The target was a DUF7344 domain-containing protein from Halobacteria.

Target sequence: MTSSSPPSDSAVLSPLSLDTVLELLANQRRRFALYSLLTADGSSVEFEPLIEDVATLEAALTEDALTRERYQDVAADLYQWHLPVLDDVGIIDYDPRQDLIRVFEDSCLRKWTLRVQQDEFL

Starting minibinder sequence: SSYERFVRAFGSDEGLRDALERFVDLLEENGVTDKLEEFLESHPGEPRVLFRNNFSGFLSFWRESGLSPRQIREFLRVYRQLAQ

Predicted structure:
Amino acid sequence: MTSSSPPSDSAVLSPLSLDTVLELLANQRRRFALYSLLTADGSSVEFEPLIEDVATLEAALTEDALTRERYQDVAADLYQWHLPVLDDVGIIDYDPRQDLIRVFEDSCLRKWTLRVQQDEFL
Amino acid sequence: SSYERFVRAFGSDEGLRDALERFVDLLEENGVTDKLEEFLESHPGEPRVLFRNNFSGFLSFWRESGLSPRQIREFLRVYRQLAQ
């Protein structure tokens, strides 16, 4: 059985494994980032709205005020840790010079993320 | 209106009446009913999963309305009751 065209490789993506999906969902802050990224309008998300969503959810969960310190901590942690993790597995492409995150569809990740979101919040 | 249809979707379930009243009261107390109407017009879908499927937009809606994290948590808690 042959493909109908030569592979352009980046256009034919394999789904993430369940193990990878569960690994991504094992960290609370990364879950909050995924809830925001995977439910945003369109396929591109700006970095600042992402920070705001994550910081808002953290503050709401703990009933703490949303402080500049929390915003800055979330921003640094997302930039240094969680966005690189998501980029490495191929669900985002992050251009820090444009402050823009392109989000790629993965049906397994989306399905499990939304189920976990329902259990955690809705 | 889209808001009236949204509220009506929950109003036929007598078990949700208290939660629905709290949801409506929170919207009126914070003066955000017109903004919710705009959100509902741009995000058609089943009311019980609407905010789940459009979670980023929902959070943005509440932040732009000037709500505190505590108020947002209350809306999440009340809506979770309505969406079950």
């Amino acid at each position: 059985m042959t493909s109908s065209s030569p592979p352009s490789d980046s256009a034919v993506l394999s789904p993430l494994s369940l193990d990878t999906v569960l690994e991504l969902l094992a960290n609370q802050r990364r879950r909050f980032a995924l809830y925001s990224l995977l439910t945003a309008d369109g396929s591109s998300v700006e970095f600042e709205p992402l920070i705001e969503d994550v910081a808002t959810l953290e503050a709401a969960l703990t009933e703490d005020a949303l402080t500049r310190e929390r915003y800055q901590d979330v921003a640094a942690d997302l930039y240094q840790w969680h966005l690189p993790v998501l980029d490495d597995v191929g669900i985002i492409d992050y251009d820090p010079r444009q402050d823009l995150i392109r989000v790629f569809e993965d049906s397994c990740l989306r399905k499990w993320t939304l189920r976990v979101q329902q259990d955690e919040f809705l | 209106s889209s808001y009236e249809r949204f509220v009506r979707a929950f109003g036929s379930d007598e078990g949700l009446r208290d939660a629905l009243e709290r949801f409506v009261d929170l919207l009126e107390e914070n003066g955000v009913t017109d903004k919710l109407e705009e959100f509902l017009e741009s995000h058609p879908g089943e009311p019980r999963v609407l905010f789940r499927n459009n979670f980023s937009g929902f959070l943005s809606f509440w932040r732009e309305s000037g709500l505190s994290p505590r108020q947002i948590r209350e809306f999440l808690r009340v809506y979770r009751q309505l969406a079950q």

All structures and effects on binding described here were computed, not measured.

The first candidate changed binder Ser56 to Phe and Pro69 to Asp, and was expected to reduce affinity sharply. Ser56 had hydrogen-bonded to target Thr39 and Asp53, while Pro69 had rested against target Ala59 and Ala60. The variant could not be placed reliably. Crowding at the serine site or an unwelcome charge beside the alanines could have been responsible.

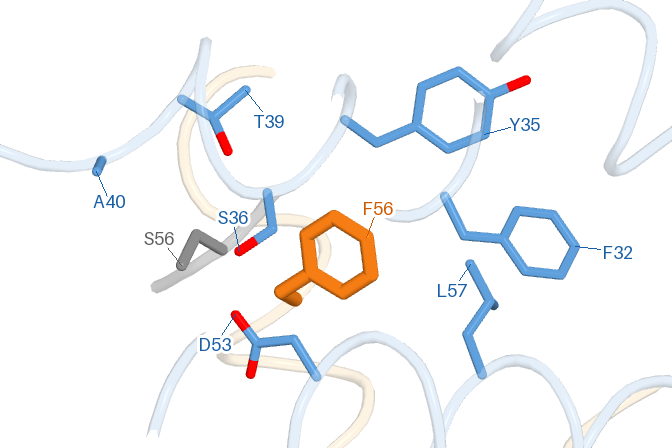
Binder Ser56 to Phe near target Ser36, Thr39 and Asp53, with the old side chain gray, the new one orange and target residues blue. In every panel, a dashed line is a polar contact in that particular model; a bond that most other predictions lack is treated as absent in the text.

Swapping binder Phe55 to Asn was predicted to reduce affinity greatly. The ring had lain among target Tyr35, Thr39, Leu57, Gln117, Phe121 and Leu122, and no dependable complex emerged without it. A small polar amide probably could not fill this largely hydrophobic site.

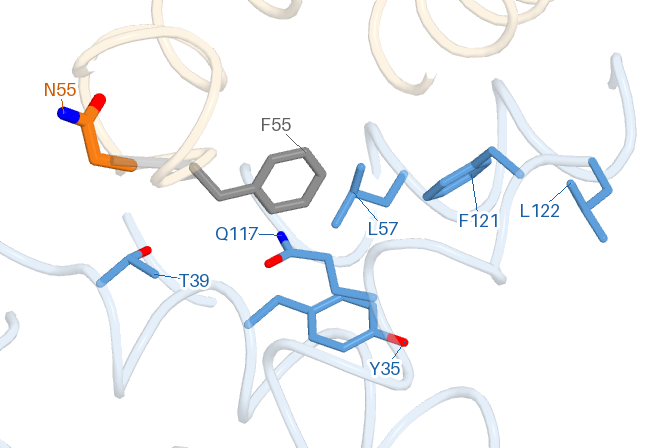
Binder Phe55 to Asn among target Tyr35, Thr39, Leu57 and Gln117.

For binder Ser56 to Ile with Arg63 to His, a large reduction in affinity was expected. Both original residues had engaged target Asp53, and Arg63 had also formed a salt bridge with target Glu52. With no trustworthy structure and two simultaneous swaps, the cause remained open.

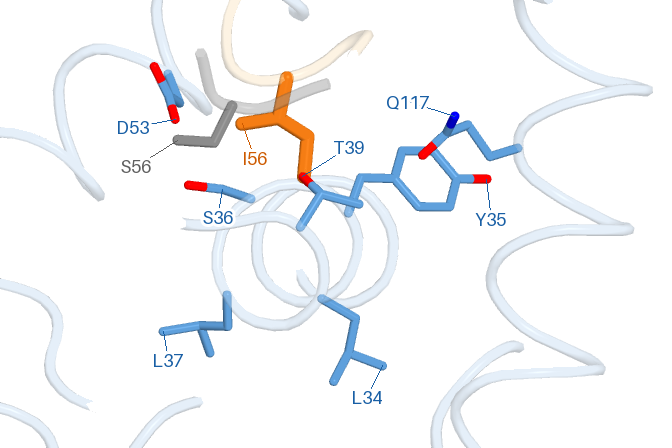
Binder Ser56 to Ile, overlaid on the earlier pose near target Ser36, Thr39 and Asp53.

The next candidate paired binder Pro69 to Leu with Leu76 to Tyr, and predicted affinity fell steeply. Pro69 had met target Ala59 and Ala60, and Leu76 had touched target Phe121 and Leu122. Either larger replacement might have crowded the interface, though the modelled arrangement was too uncertain to tell.

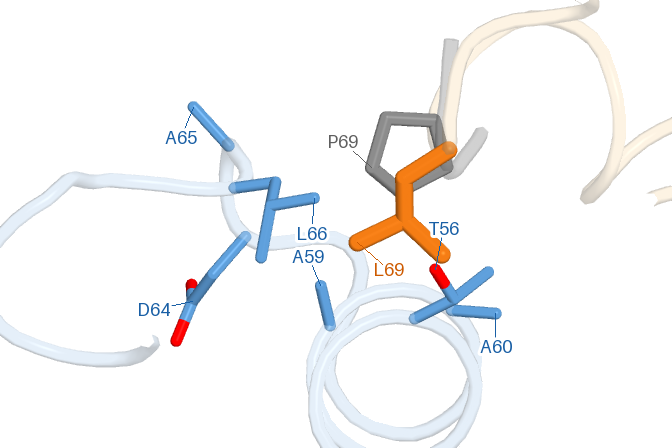
Binder Pro69 to Leu, overlaid on the earlier pose near target Ala59 and Ala60.

Changing binder Phe55 to Val and Arg73 to Phe was expected to reduce affinity severely. No clear binding mode remained. Valine lacked the ring's reach toward target Tyr35 and Leu57, while phenylalanine could not reproduce the salt bridge from Arg73 to target Glu63. Either loss could have mattered.

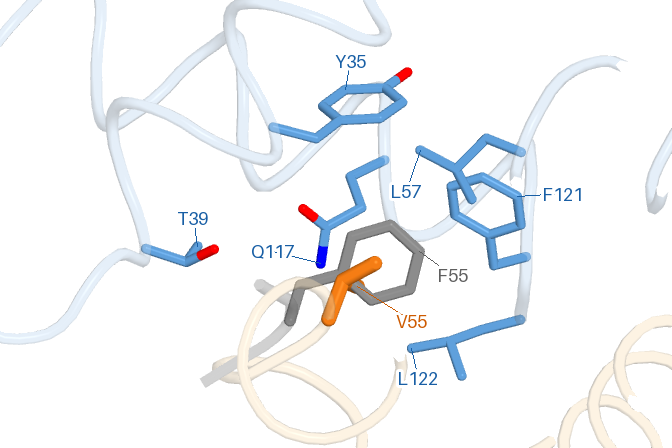
Binder Phe55 to Val among target Tyr35, Leu57 and Phe121.

Binder Arg73 to Asp, tried alone, greatly reduced predicted affinity. The arginine had lain against target Ala60 and paired with target Glu63. The variant's placement was unresolved, but a short acidic side chain would plausibly have turned that attraction into repulsion.

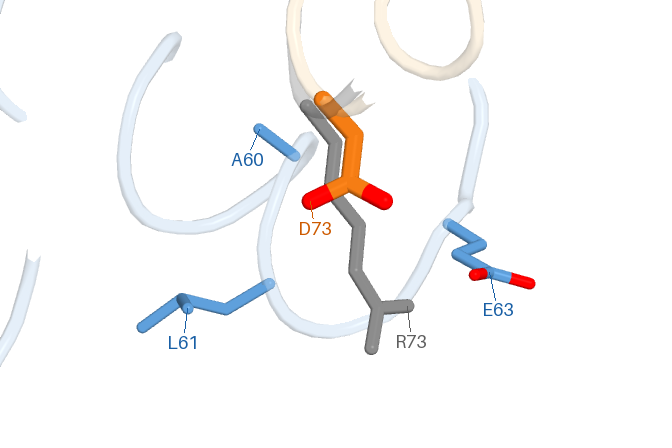
Binder Arg73 to Asp beside target Ala60, Leu61 and Glu63.

In a binder loop, Asn54 to Leu was expected to reduce affinity by a wide margin. Asn54 had only grazed target Thr39, and the variant gave no reliable complex, so contacts did not explain the result. The loop may have needed a backbone shape that asparagine adopts more readily.

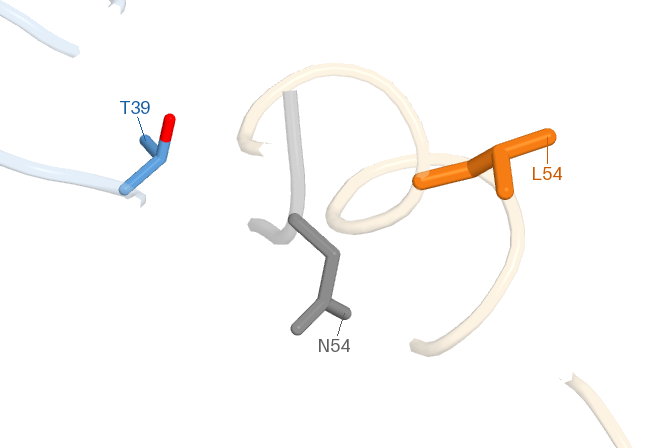
Binder Asn54 to Leu, overlaid on the earlier pose near target Thr39.

Together, binder Arg52 to Met and Leu76 to Val brought a large predicted loss of affinity. Arg52 had made a backbone hydrogen bond with target Gln117 and touched target Gln118 and Leu122, while Leu76 had met target Phe121 and Leu122. Weaker packing on this end of the target was a possible cause, but the new geometry was uncertain. The starting design remained the running best.

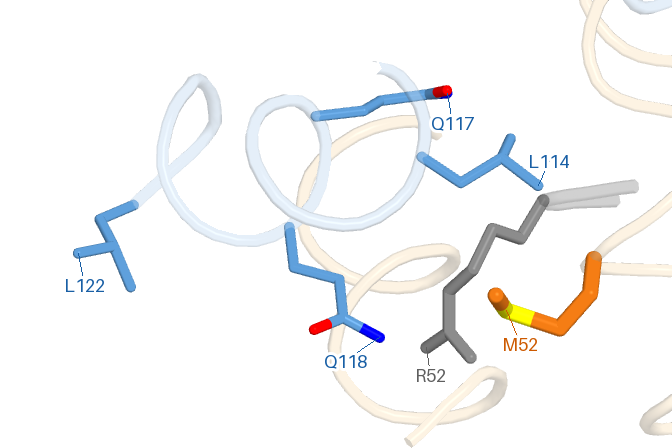
Binder Arg52 to Met near target Gln117, Gln118 and Leu122.

Binder Arg80 to Glu was expected to enhance affinity greatly. Arginine had hydrogen-bonded to the backbone of target Asp119 and touched target Leu122. Glutamate instead lay against target Gln118 and Phe121, bonding to the latter's backbone. Elsewhere, binder Pro69 gained target Glu63 and Asp64 as neighbours, and binder Ile72 reached target Ala60. Binder Phe55 lost contact with target Phe121 and Leu122, as did binder Ser56 with target Ala40. These scattered shifts suggested that the whole interface had resettled. This candidate became the running best.

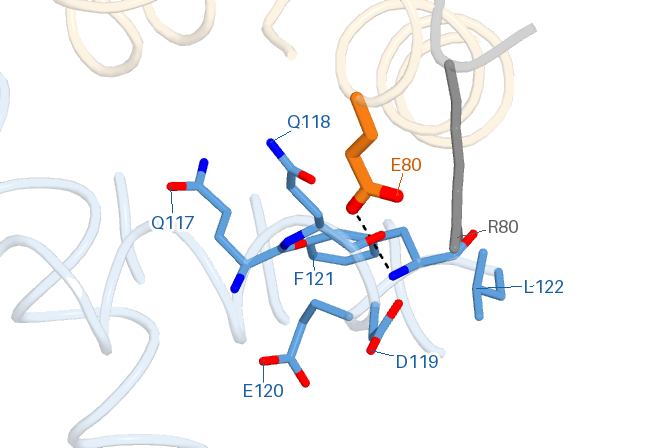
Binder Arg80 to Glu near target Gln118, Asp119, Phe121 and Leu122.

On that background, binder Arg63 to His with Glu80 to Asn left expected affinity about the same, and was not kept. His63 hydrogen-bonded to target Glu52 in place of the salt bridges, Asn80 bonded to the backbone of target Gln117, and binder Asn54 gained a hydrogen bond to target Asp41. Unless the swaps offset each other, neither charge was essential. This also cast suspicion on Ile56 in the earlier His63 candidate.

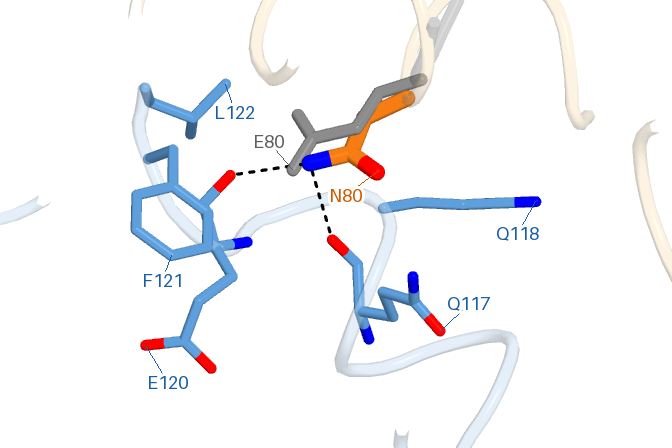
Binder Glu80 to Asn near target Gln117, Gln118 and Phe121.

A candidate combining binder Asn54 to Leu and Arg73 to Val was predicted to reduce affinity drastically. It had no well-defined position on the target. Valine could not supply arginine's salt bridge to target Glu63 or its hydrogen bond to the backbone of target Leu61. However, Leu54 had already been costly alone, so valine's share was unknown.

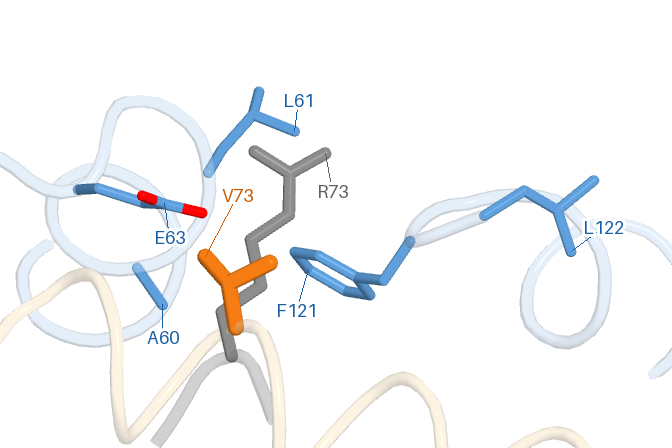
Binder Arg73 to Val, overlaid on the earlier pose near target Ala60, Leu61 and Glu63.

With binder Leu59 to Ala, expected affinity dropped far below that of the running best. Leucine had pressed against target Asp53 and Leu57. No credible complex was obtained, but a lone methyl group would probably have left a gap against that target helix.

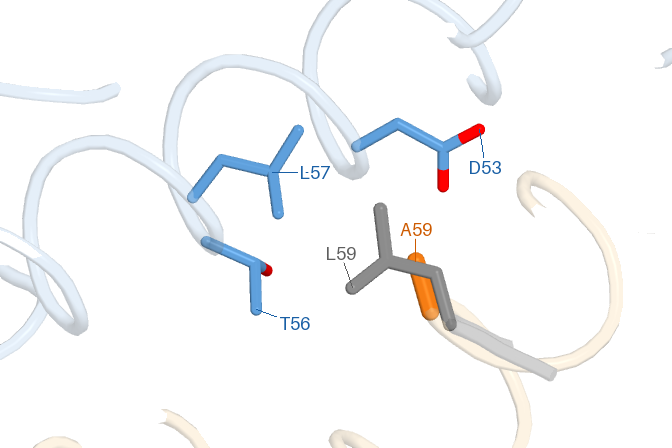
Binder Leu59 to Ala facing target Asp53, Thr56 and Leu57.

Binder Phe55 to Tyr made no appreciable difference to predicted affinity. Tyrosine kept the ring's contacts with target Tyr35, Thr39, Leu57 and Gln117, consistent with a site that accepted either aromatic residue. Among other shifts, binder Glu80 lost its hydrogen bond to the backbone of target Phe121. The running best retained Phe55.

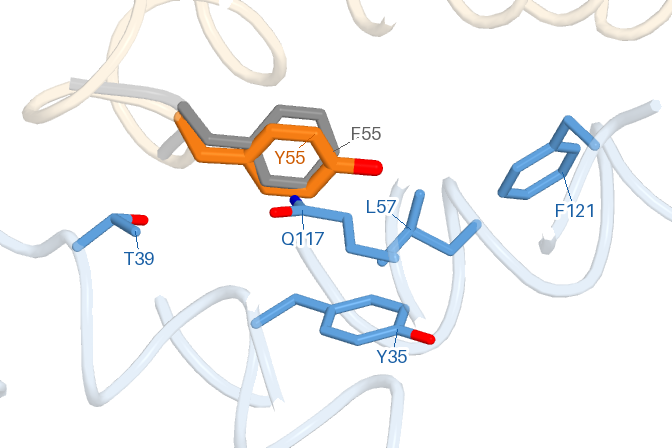
Binder Phe55 to Tyr among target Tyr35, Thr39, Leu57 and Gln117.

Swapping binder Leu59 to His and Pro69 to Tyr was expected to reduce affinity heavily. Leu59 had covered target Asp53 and Leu57, and Pro69 had fitted beside target Ala59, Glu63 and Asp64. Added polarity at the first site or bulk at the second might explain why no convincing arrangement was found.

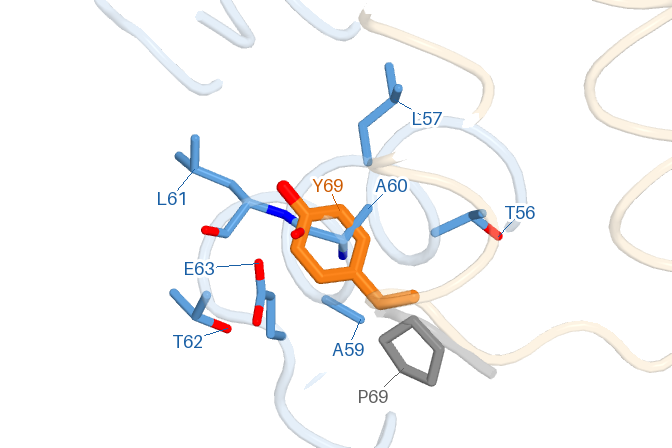
Binder Pro69 to Tyr, overlaid on the earlier pose near target Ala59, Ala60 and Glu63.

For binder Leu76 to Phe, the prediction was a large reduction in affinity. Phenylalanine touched target Leu57 and Phe121 just as leucine had, so the contacts offered no explanation. The rigid ring may have fitted the space less comfortably.

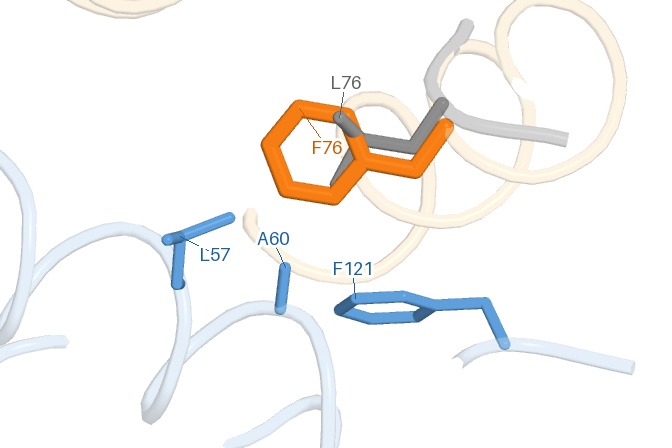
Binder Leu76 to Phe near target Leu57, Ala60 and Phe121.

Binder Leu36 to Phe together with Arg73 to Lys was expected to enhance affinity. Position 36 had no persistent target contact before or after. Lysine preserved the salt bridge to target Glu63, the packing against target Ala60 and the hydrogen bond to the backbone of target Leu61. Binder Glu80 meanwhile left target Phe121 and bonded to target Gln117. Either lysine's fit or altered packing within the binder could have helped, and both swaps entered the running best.

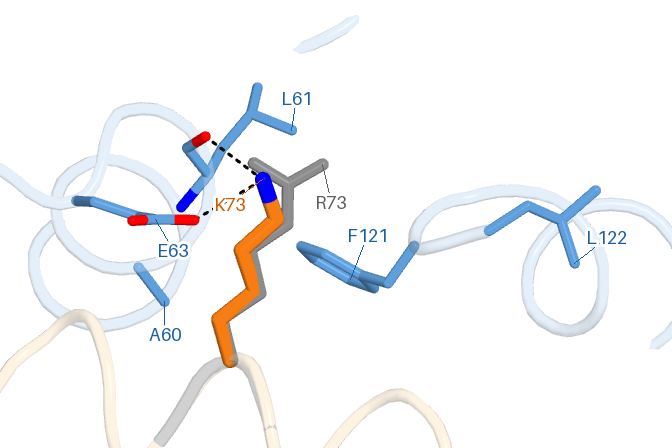
Binder Arg73 to Lys beside target Ala60, Leu61 and Glu63.

Changing binder Arg77 to Lys left predicted affinity essentially level, and the swap was not carried forward. Lysine still touched target Phe121 but lacked arginine's hydrogen bond to its backbone, suggesting that this bond contributed little.

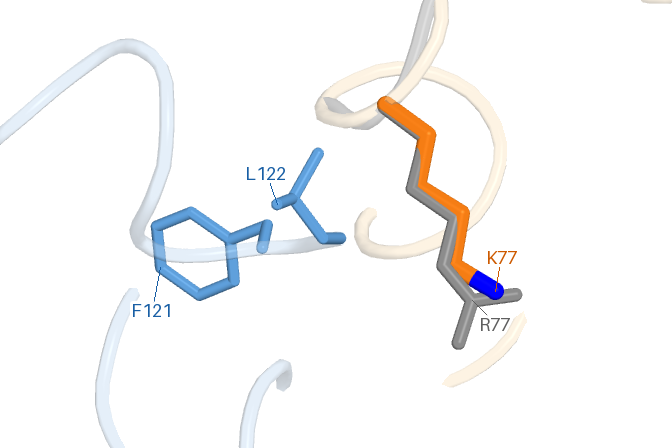
Binder Arg77 to Lys near target Phe121 and Leu122.

The best design overall carried Leu36 to Phe, Arg73 to Lys and Arg80 to Glu. Its interface was modelled with confidence, and its expected affinity was far above that of the start.

Final sequence: SSYERFVRAFGSDEGLRDALERFVDLLEENGVTDKFEEFLESHPGEPRVLFRNNFSGFLSFWRESGLSPRQIKEFLRVYEQLAQ

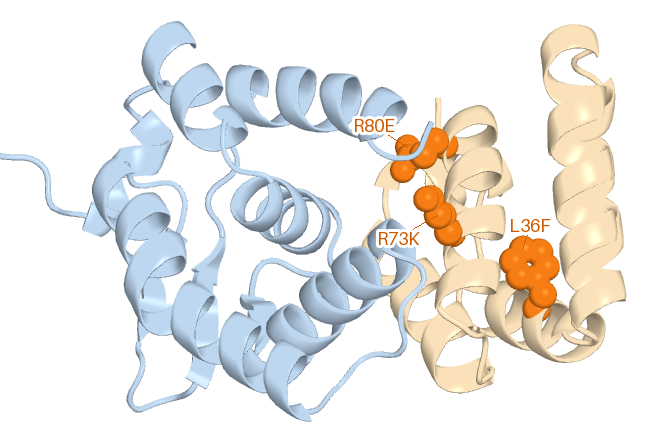
The whole final complex, with the target pale blue, the binder pale orange and side chains that differ from the start as orange spheres.

The predictions favored a binder with a closely fitted hydrophobic centre: Phe or Tyr at position 55 against target Tyr35, Thr39, Leu57 and Gln117, and leucines at 59 and 76 around target Leu57. Beside that centre, they favored Lys or Arg at binder position 73 to pair with target Glu63. At binder position 80, Glu was strongly preferred to Arg near target Gln117 and Gln118. Asn also served there when accompanied by His63, which, like Arg63, gave target Glu52 a polar partner.

Compact binder residues Ser56, by target Thr39 and Asp53, and Pro69, by target Ala59, appeared worth keeping, although they were only changed in pairs. Phe36 likewise was never tested alone. The clearest things to avoid in the binder were a small polar residue at 55, truncation at 59, an acid at 73, an aromatic ring at 76 and leucine in place of the loop's Asn54.